Designing a minibinder against fibrinogen C domain-containing protein 1

Let's begin with a tryptophan. It sits on a helix of our target, fibrinogen C domain-containing protein 1 from Stichopus japonicus, and offers its broad ring to a binder amid tyrosines and a few charged side chains.

Here is the target: MSFNIYLFQEGESYINSDCSLRITCNSNVLTSESYSCSADATCEERNDVRRCYCNEWFEGDGLTCTRSGPIDCSDLYAANRRNNGKYTIYPAESSGFEVYCEMSSGGWTILQRRTGSSVNFYRNWNEYKNGFGIPTGDHWIGNDKIYSLTKQPNINYQL

And here is our starting minibinder, 88 residues long: NIYNISPGMSLEELIELVDEVLEDIDEETEAEEIDELAWAIATKASRIYVANGGPLEETEEKFEELYDLLMELYEAEEEAEEREERRR

Backbone model:
Amino acid sequence: MSFNIYLFQEGESYINSDCSLRITCNSNVLTSESYSCSADATCEERNDVRRCYCNEWFEGDGLTCTRSGPIDCSDLYAANRRNNGKYTIYPAESSGFEVYCEMSSGGWTILQRRTGSSVNFYRNWNEYKNGFGIPTGDHWIGNDKIYSLTKQPNINYQL
Amino acid sequence: NIYNISPGMSLEELIELVDEVLEDIDEETEAEEIDELAWAIATKASRIYVANGGPLEETEEKFEELYDLLMELYEAEEEAEEREERRR
């Protein structure tokens, strides 16, 4: 059963075309094991290496991927998002929230907007803590979200 | 009157400032002036919250007190707007 042994170097492994198996050669013996991409990874070949690769904004070994961003509008701008509008951002240890990004100015995360009277800004502490209004209009994003954004170094935001 | 929100102002000092503003408001105080000051205070409070390390239980009661006072500024602003409308 040692066919194709000379096709593998010792310790070399091969991932099949749909990333469902990993085949390894050890001491001239081929062994196979289950291999499965994270839901947040894609089976593809990069630089002649086929394996699970975490999708954009995720990091890991492809079998386990954790969200790494976008952490603010600056990340989205660097990823060539150029339209002003609503985006979801994921500051570290956050489940994500919507913000308005001002991309025409280089990717500014808007924390508050007050241009009219459509939203009442005379609110209690819990409302300022949690946020009120909507990102596409007059709003206060929330002091807990502001804390999450400013806790990270080199964050671009507008107050 | 002139009110100064300094960069190093503490939460306790900010609360004292709002109390002072509430005592100083009279029939000649403009609604827009009250509104602009309330906005500046809310903005400063956010910066203090961040500087203090965010969601700390020992500071929540003080923030509640501050924002209750801000609600009183809202009431004063509404009264000022009503007076201004009656004079038109």
């Amino acid at each position: 059963m040692s066919f194709n042994i000379y096709l593998f170097q010792e310790g070399e492994s091969y991932i099949n075309s749909d990333c469902s198996l990993r085949i390894t050669c050890n001491s001239n013996v081929l062994t196979s094991e289950s291999y499965s991409c994270s839901a947040d990874a894609t089976c593809e070949e990069r630089n002649d290496v086929r394996r699970c690769y975490c999708n954009e904004w995720f990091e890991g070994d492809g079998l386990t991927c954790t969200r790494s961003g976008p952490i603010d509008c600056s990340d989205l701008y660097a990823a060539n998002r150029r339209n002003n509008g609503k985006y979801t951002i994921y500051p570290a240890e956050s489940s994500g929230f919507e913000v308005y990004c001002e991309m025409s100015s280089g990717g500014w995360t808007i924390l508050q907007r007050r241009t009219g009277s459509s939203v009442n800004f005379y609110r209690n502490w819990n409302e300022y803590k949690n946020g009120f209004g909507i990102p596409t209009g007059d709003h206060w994003i929330g002091n807990d979200k502001i804390y999450s954004l400013t806790k990270q170094p080199n964050i671009n935001y507008q107050l | 009157n002139i009110y100064n929100i300094s960069p190093g102002m503490s939460l306790e000092e900010l609360i004292e400032l709002v109390d002072e503003v509430l005592e100083d408001i009279d029939e000649e105080t403009e609604a827009e002036e009250i509104d602009e000051l309330a906005w500046a205070i809310a903005t400063k409070a956010s910066r203090i919250y961040v500087a203090n390390g965010g969601p700390l239980e020992e500071t929540e009661e003080k923030f509640e007190e501050l924002y209750d006072l801000l609600m009183e500024l809202y009431e004063a602003e509404e009264e000022a707007e009503e007076r201004e409308e009656r004079r038109r």

That tryptophan is the target's Trp125, and the binder meets it and the surrounding surface with helices 2 and 3 and the loop between them. Every verdict on binding comes from a prediction, and the structures too are computed rather than measured. Each trial mutates the binder and is compared with the running best, which for now is the starting design.

1. We start on helix 2 with Trp39→Lys, and predicted binding is weaker. The tryptophan lies against the target's Gln112, Arg114, Phe121 and Trp140, whereas the lysine variant cannot be placed reliably. A flexible, positive chain is probably a poor substitute for a flat ring beside aromatics and an arginine.

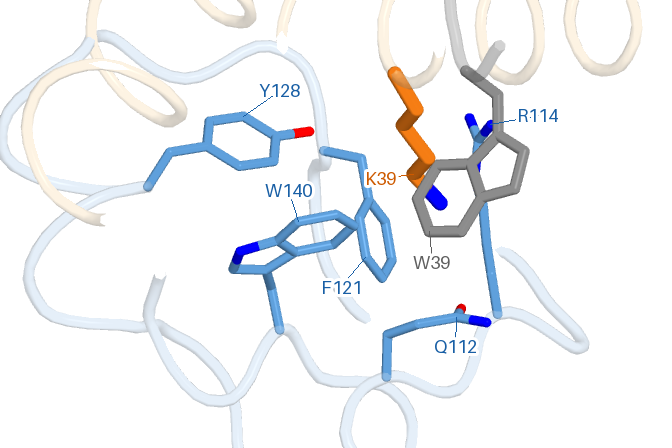
Trp39→Lys is laid onto the earlier pose, with the old side chain gray, the new one orange, and target residues including Arg114, Phe121 and Trp140 blue. Each close-up shows one of several predicted models, with close polar atoms joined by dashes; the text counts only contacts that most of the models share.

2. Ala38→Asp/Val50→Ala, both on helix 2, ranks about the same, so the running best stands. Ala38 only grazes target Tyr122, while aspartate forms a salt bridge with target Arg114. Shrinking Val50, meanwhile, gives up close packing against the target's Ile146 and Tyr147. A gain and a loss may cancel, but we cannot separate them.

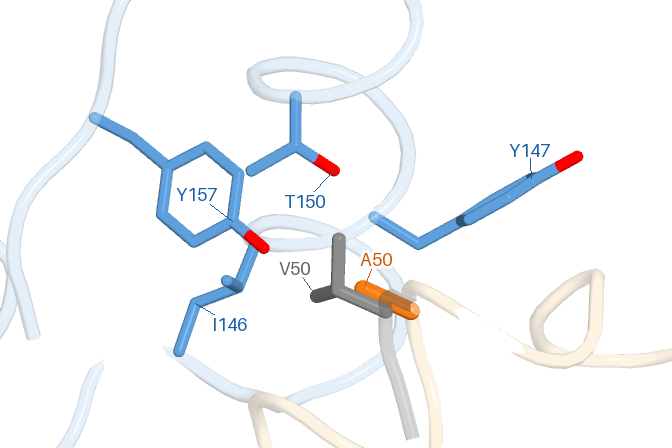
Val50→Ala is shown beside target Ile146, Tyr147 and Thr150.

3. On helix 3, Tyr67→Asp is disfavored by the calculation. The tyrosine rests on the target's Asn124, Trp125 and Tyr128; with aspartate, the binder's position is uncertain. Presumably a short, charged group cannot cover this largely aromatic patch.

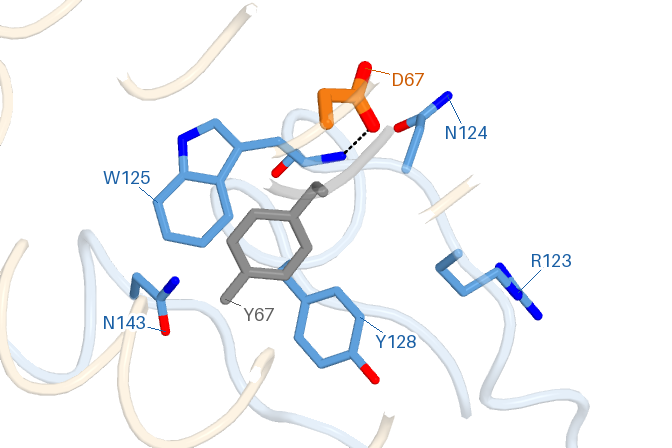
Tyr67→Asp appears with target Asn124, Trp125 and Tyr128.

4. With Glu64→Met/Tyr74→Trp, predicted binding is much weaker. In the running best, these helix 3 residues touch target Trp125 and Tyr122, respectively. The variant gives no dependable structure, so contacts cannot tell us which mutation does the damage.

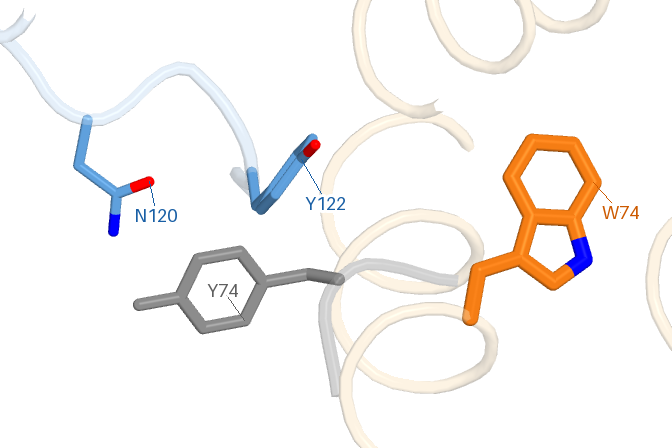
Tyr74→Trp is overlaid on the earlier pose near target Asn120 and Tyr122.

5. Ser46→Gly is predicted to destabilize the complex greatly. This small helix 2 residue sits against target Trp140 and hydrogen-bonds to target Asn143. Glycine has no side chain for either job and also tends to loosen helices. Both effects could matter, though we have no trustworthy model of the new interface.

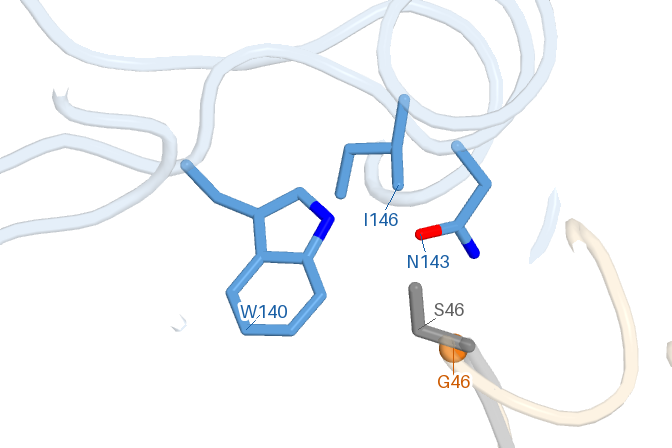
Ser46→Gly is superimposed on the earlier pose beside target Trp140, Asn143 and Ile146.

6. One turn further along, Tyr49→Ile ranks worse. The tyrosine touches the target's Trp125 and Asn143 and hydrogen-bonds to its Asp144. Isoleucine's contacts are unresolved, but it lacks both the reach and the hydroxyl, which plausibly explains the drop.

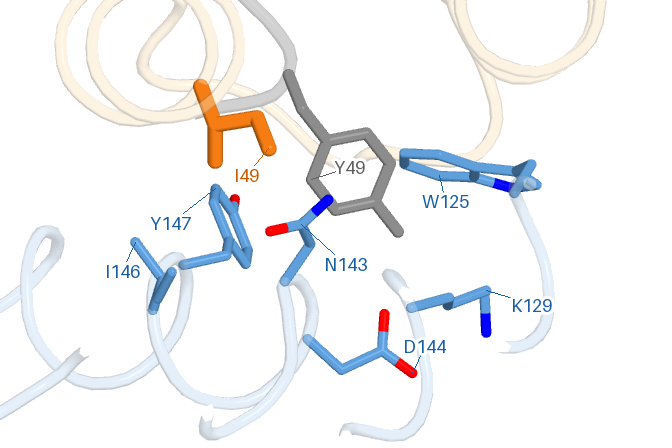
Tyr49→Ile is drawn with target Trp125, Asn143 and Asp144.

7. Phe63→Tyr, on helix 3, is predicted to boost binding greatly, and we carry it forward. Either ring leans on target Trp125, and the added hydroxyl shows no hydrogen bond to the target. Elsewhere, binder Thr43 gains contact with target Trp140, while binder Met71 leaves target Arg123. The binder may settle a little differently, but these contacts don't explain so large a gain.

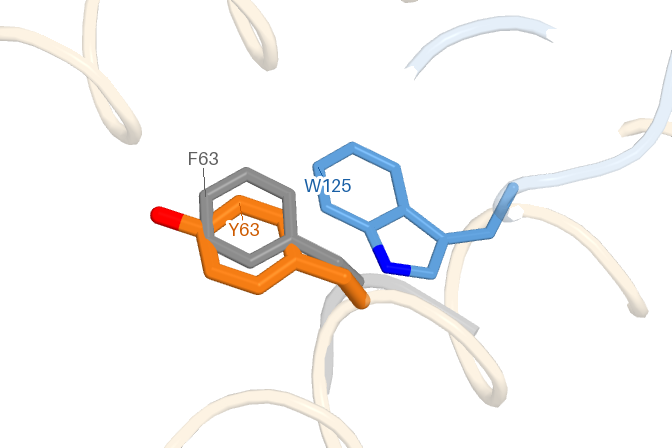
Phe63→Tyr is shown next to target Trp125.

8. Back on helix 2, Trp39→Gln is strongly disfavored by the calculation. No clear binding arrangement emerges to replace the tryptophan's fit against target Gln112, Arg114, Phe121 and Trp140. Since neutral glutamine loses out as well as lysine, the likely common problem is the missing ring.

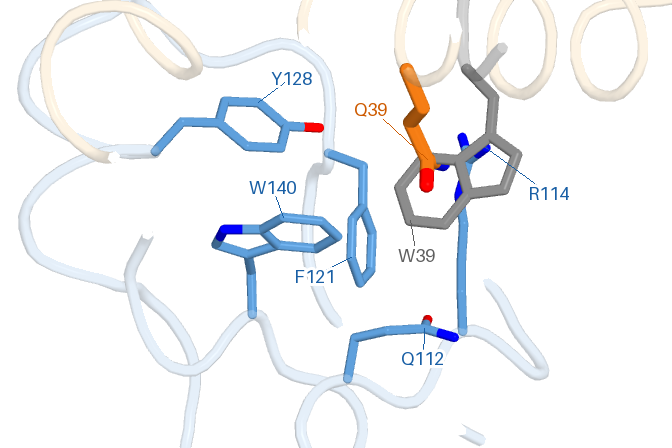
Trp39→Gln is laid onto the earlier pose among target Gln112, Arg114, Phe121 and Trp140.

9. Asp35→Gly/Glu64→Pro is predicted to diminish binding. On helix 2, Asp35 makes a salt bridge to target Arg114 and a hydrogen bond to target Tyr122; glycine offers only a backbone hydrogen bond to Arg114. Proline still touches target Trp125, but binder Glu60 loses its hydrogen bond to that ring. Both new residues can unsettle helices, so either may be responsible.

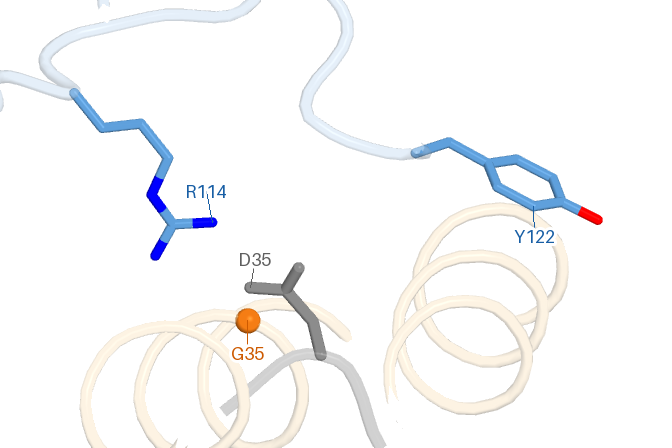
Asp35→Gly appears beside target Arg114 and Tyr122.

10. Asp35→Asn leaves predicted binding essentially unchanged, and the running best keeps its aspartate. Asparagine gives up the salt bridge but hydrogen-bonds to both Arg114 and Tyr122 of the target. That suggests a polar side chain is enough here, with or without the charge.

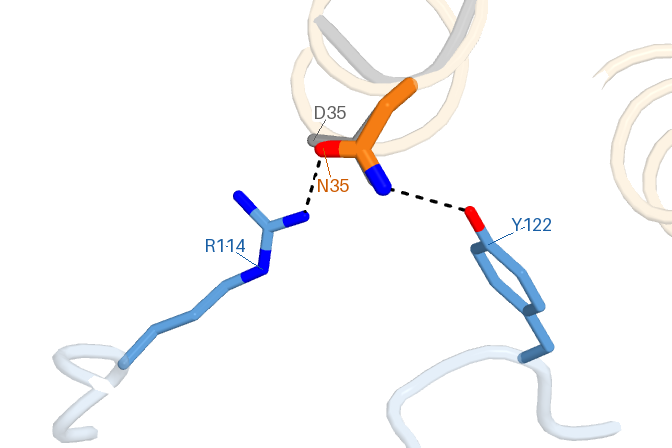
Asp35→Asn is drawn with target Arg114 and Tyr122.

11. With Arg47→Phe, predicted binding is stronger, and the mutation joins the running best. The arginine, on helix 2, has no lasting contact with the target, whereas phenylalanine reaches target Ile146. The gain probably comes from covering more nonpolar surface at the edge of the interface.

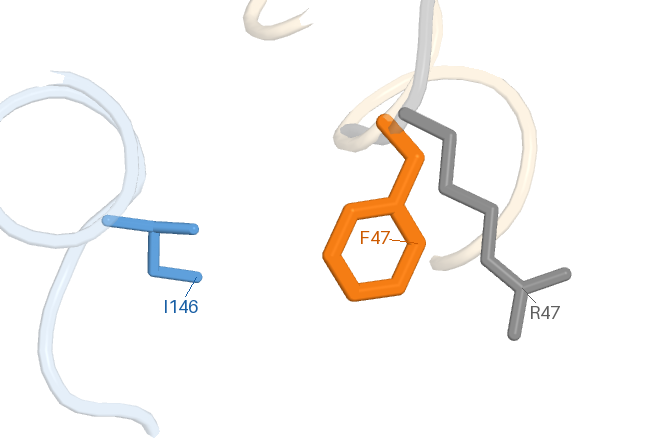
Arg47→Phe is shown near target Ile146.

12. Ala42→Tyr/Tyr67→Phe is predicted to stabilize the complex, and we keep both mutations. Ala42, on helix 2, touches target Tyr128. Tyrosine holds that contact, extends to target Tyr122 and hydrogen-bonds to the backbone of target Arg123. Phe67 covers the same target residues as Tyr67, while binder Glu77 eases off Tyr122. The new contacts make Tyr42 a tempting explanation, but neither mutation is tested alone.

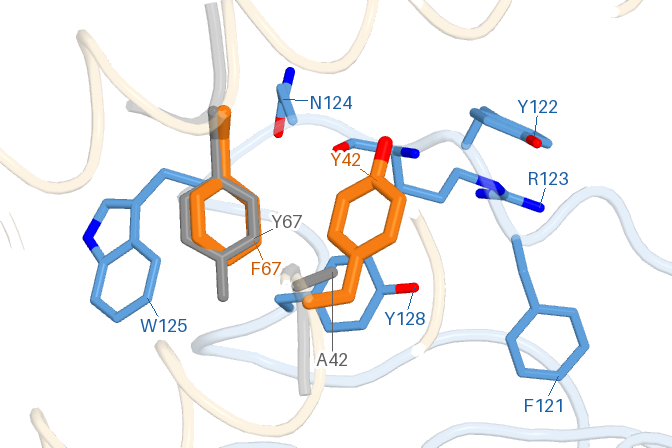
Ala42→Tyr/Tyr67→Phe appears with target Tyr122, Arg123, Trp125 and Tyr128.

13. Phe67→Tyr/Leu70→Tyr, both on helix 3, ranks far worse. Beforehand, Phe67 lies on the patch around target Trp125 and Leu70 just brushes target Tyr122; afterwards, the binder's placement is doubtful. Notice that Tyr67 was accommodated earlier, but alongside Ala42. Either new tyrosine might crowd the binder's Tyr42, although that is only a guess.

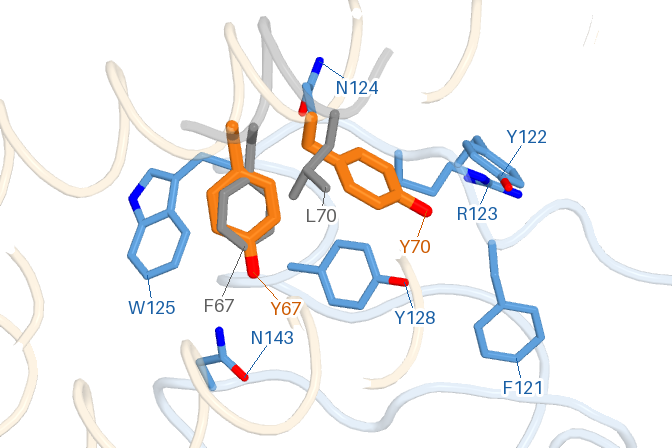
Phe67→Tyr/Leu70→Tyr is drawn with target Tyr122, Asn124, Trp125 and Tyr128.

14. Tyr63→Asp/Glu64→Asp is predicted to diminish binding sharply. Asp63 still touches target Trp125 and even hydrogen-bonds to it, but the shortened residue 64 no longer stays in contact. The binder's Thr43, Val50 and Glu60 lose interactions too. A new hydrogen bond apparently cannot repay the combined loss of a ring and of reach.

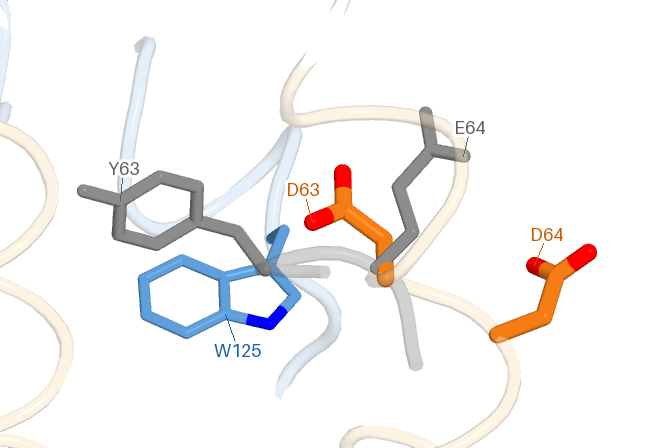
Tyr63→Asp/Glu64→Asp is shown beside target Trp125.

15. Further along helix 3, Glu77→Leu ranks level with the running best and is not kept. Leucine settles against target Tyr122, which the glutamate now only skims, but binder Tyr42 loses its hydrogen bond to the backbone of target Arg123. Perhaps one change offsets the other.

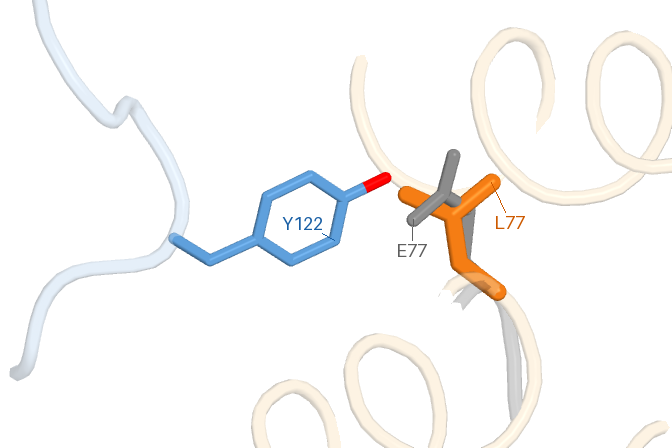
Glu77→Leu appears next to target Tyr122.

16. Phe67→Glu is heavily disfavored by the calculation. Glutamate keeps contact with target Asn124 but loses the rings of target Trp125 and Tyr128. Other contacts shift as well, with binder Pro55 leaving target Tyr147. As with aspartate earlier, an acid seems ill suited to a patch where a ring can lie.

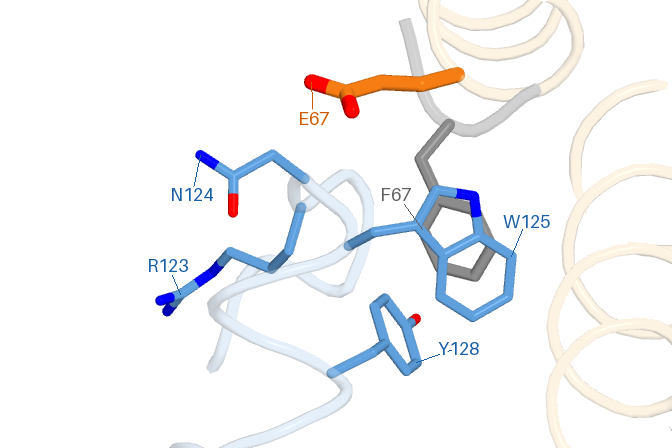
Phe67→Glu is drawn with target Asn124, Trp125 and Tyr128.

The overall best is therefore the design from trial 12. It carries Ala42→Tyr/Arg47→Phe/Phe63→Tyr/Tyr67→Phe, ranks far better than the start, and has a confidently predicted interface.

Its sequence is: NIYNISPGMSLEELIELVDEVLEDIDEETEAEEIDELAWAIYTKASFIYVANGGPLEETEEKYEELFDLLMELYEAEEEAEEREERRR

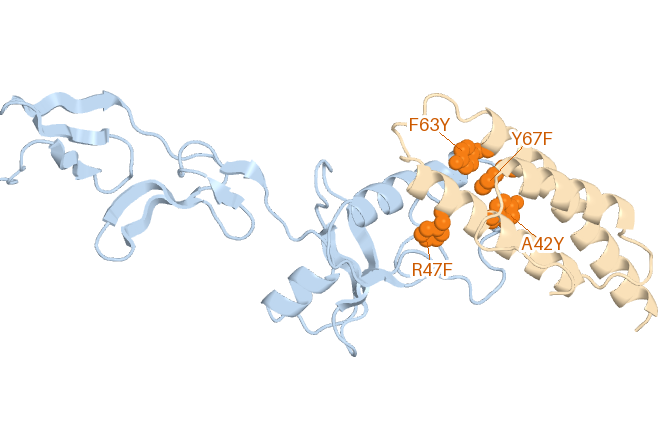
The whole final complex is shown with the target pale blue, the binder pale orange, and side chains that differ from the start as orange spheres.

So what does this target want from a binder? The predictions favor aromatic side chains backed by well-placed polar groups. On helix 2, that means Trp39 against target Phe121 and Trp140, Ser46 bonding to target Asn143, and Tyr49 reaching target Asp144. Phenylalanine is favored at binder position 47, where it meets target Ile146 at first and target Leu159 in the final model. Position 35 accepts either aspartate or asparagine opposite target Arg114.

On helix 3, the predictions favor rings around the target's Trp125: tyrosine at binder position 63, and phenylalanine at 67 in combination with Tyr42 on helix 2. They disfavor acids at 67, lysine or glutamine at 39, glycine at 46 and isoleucine at 49. Be cautious with the binder's Glu64, Leu70 and Tyr74 too, although these change only in paired mutations. And judge an added contact by the whole interface, because a new salt bridge or hydrogen bond brings no predicted gain in the variants that also give up packing.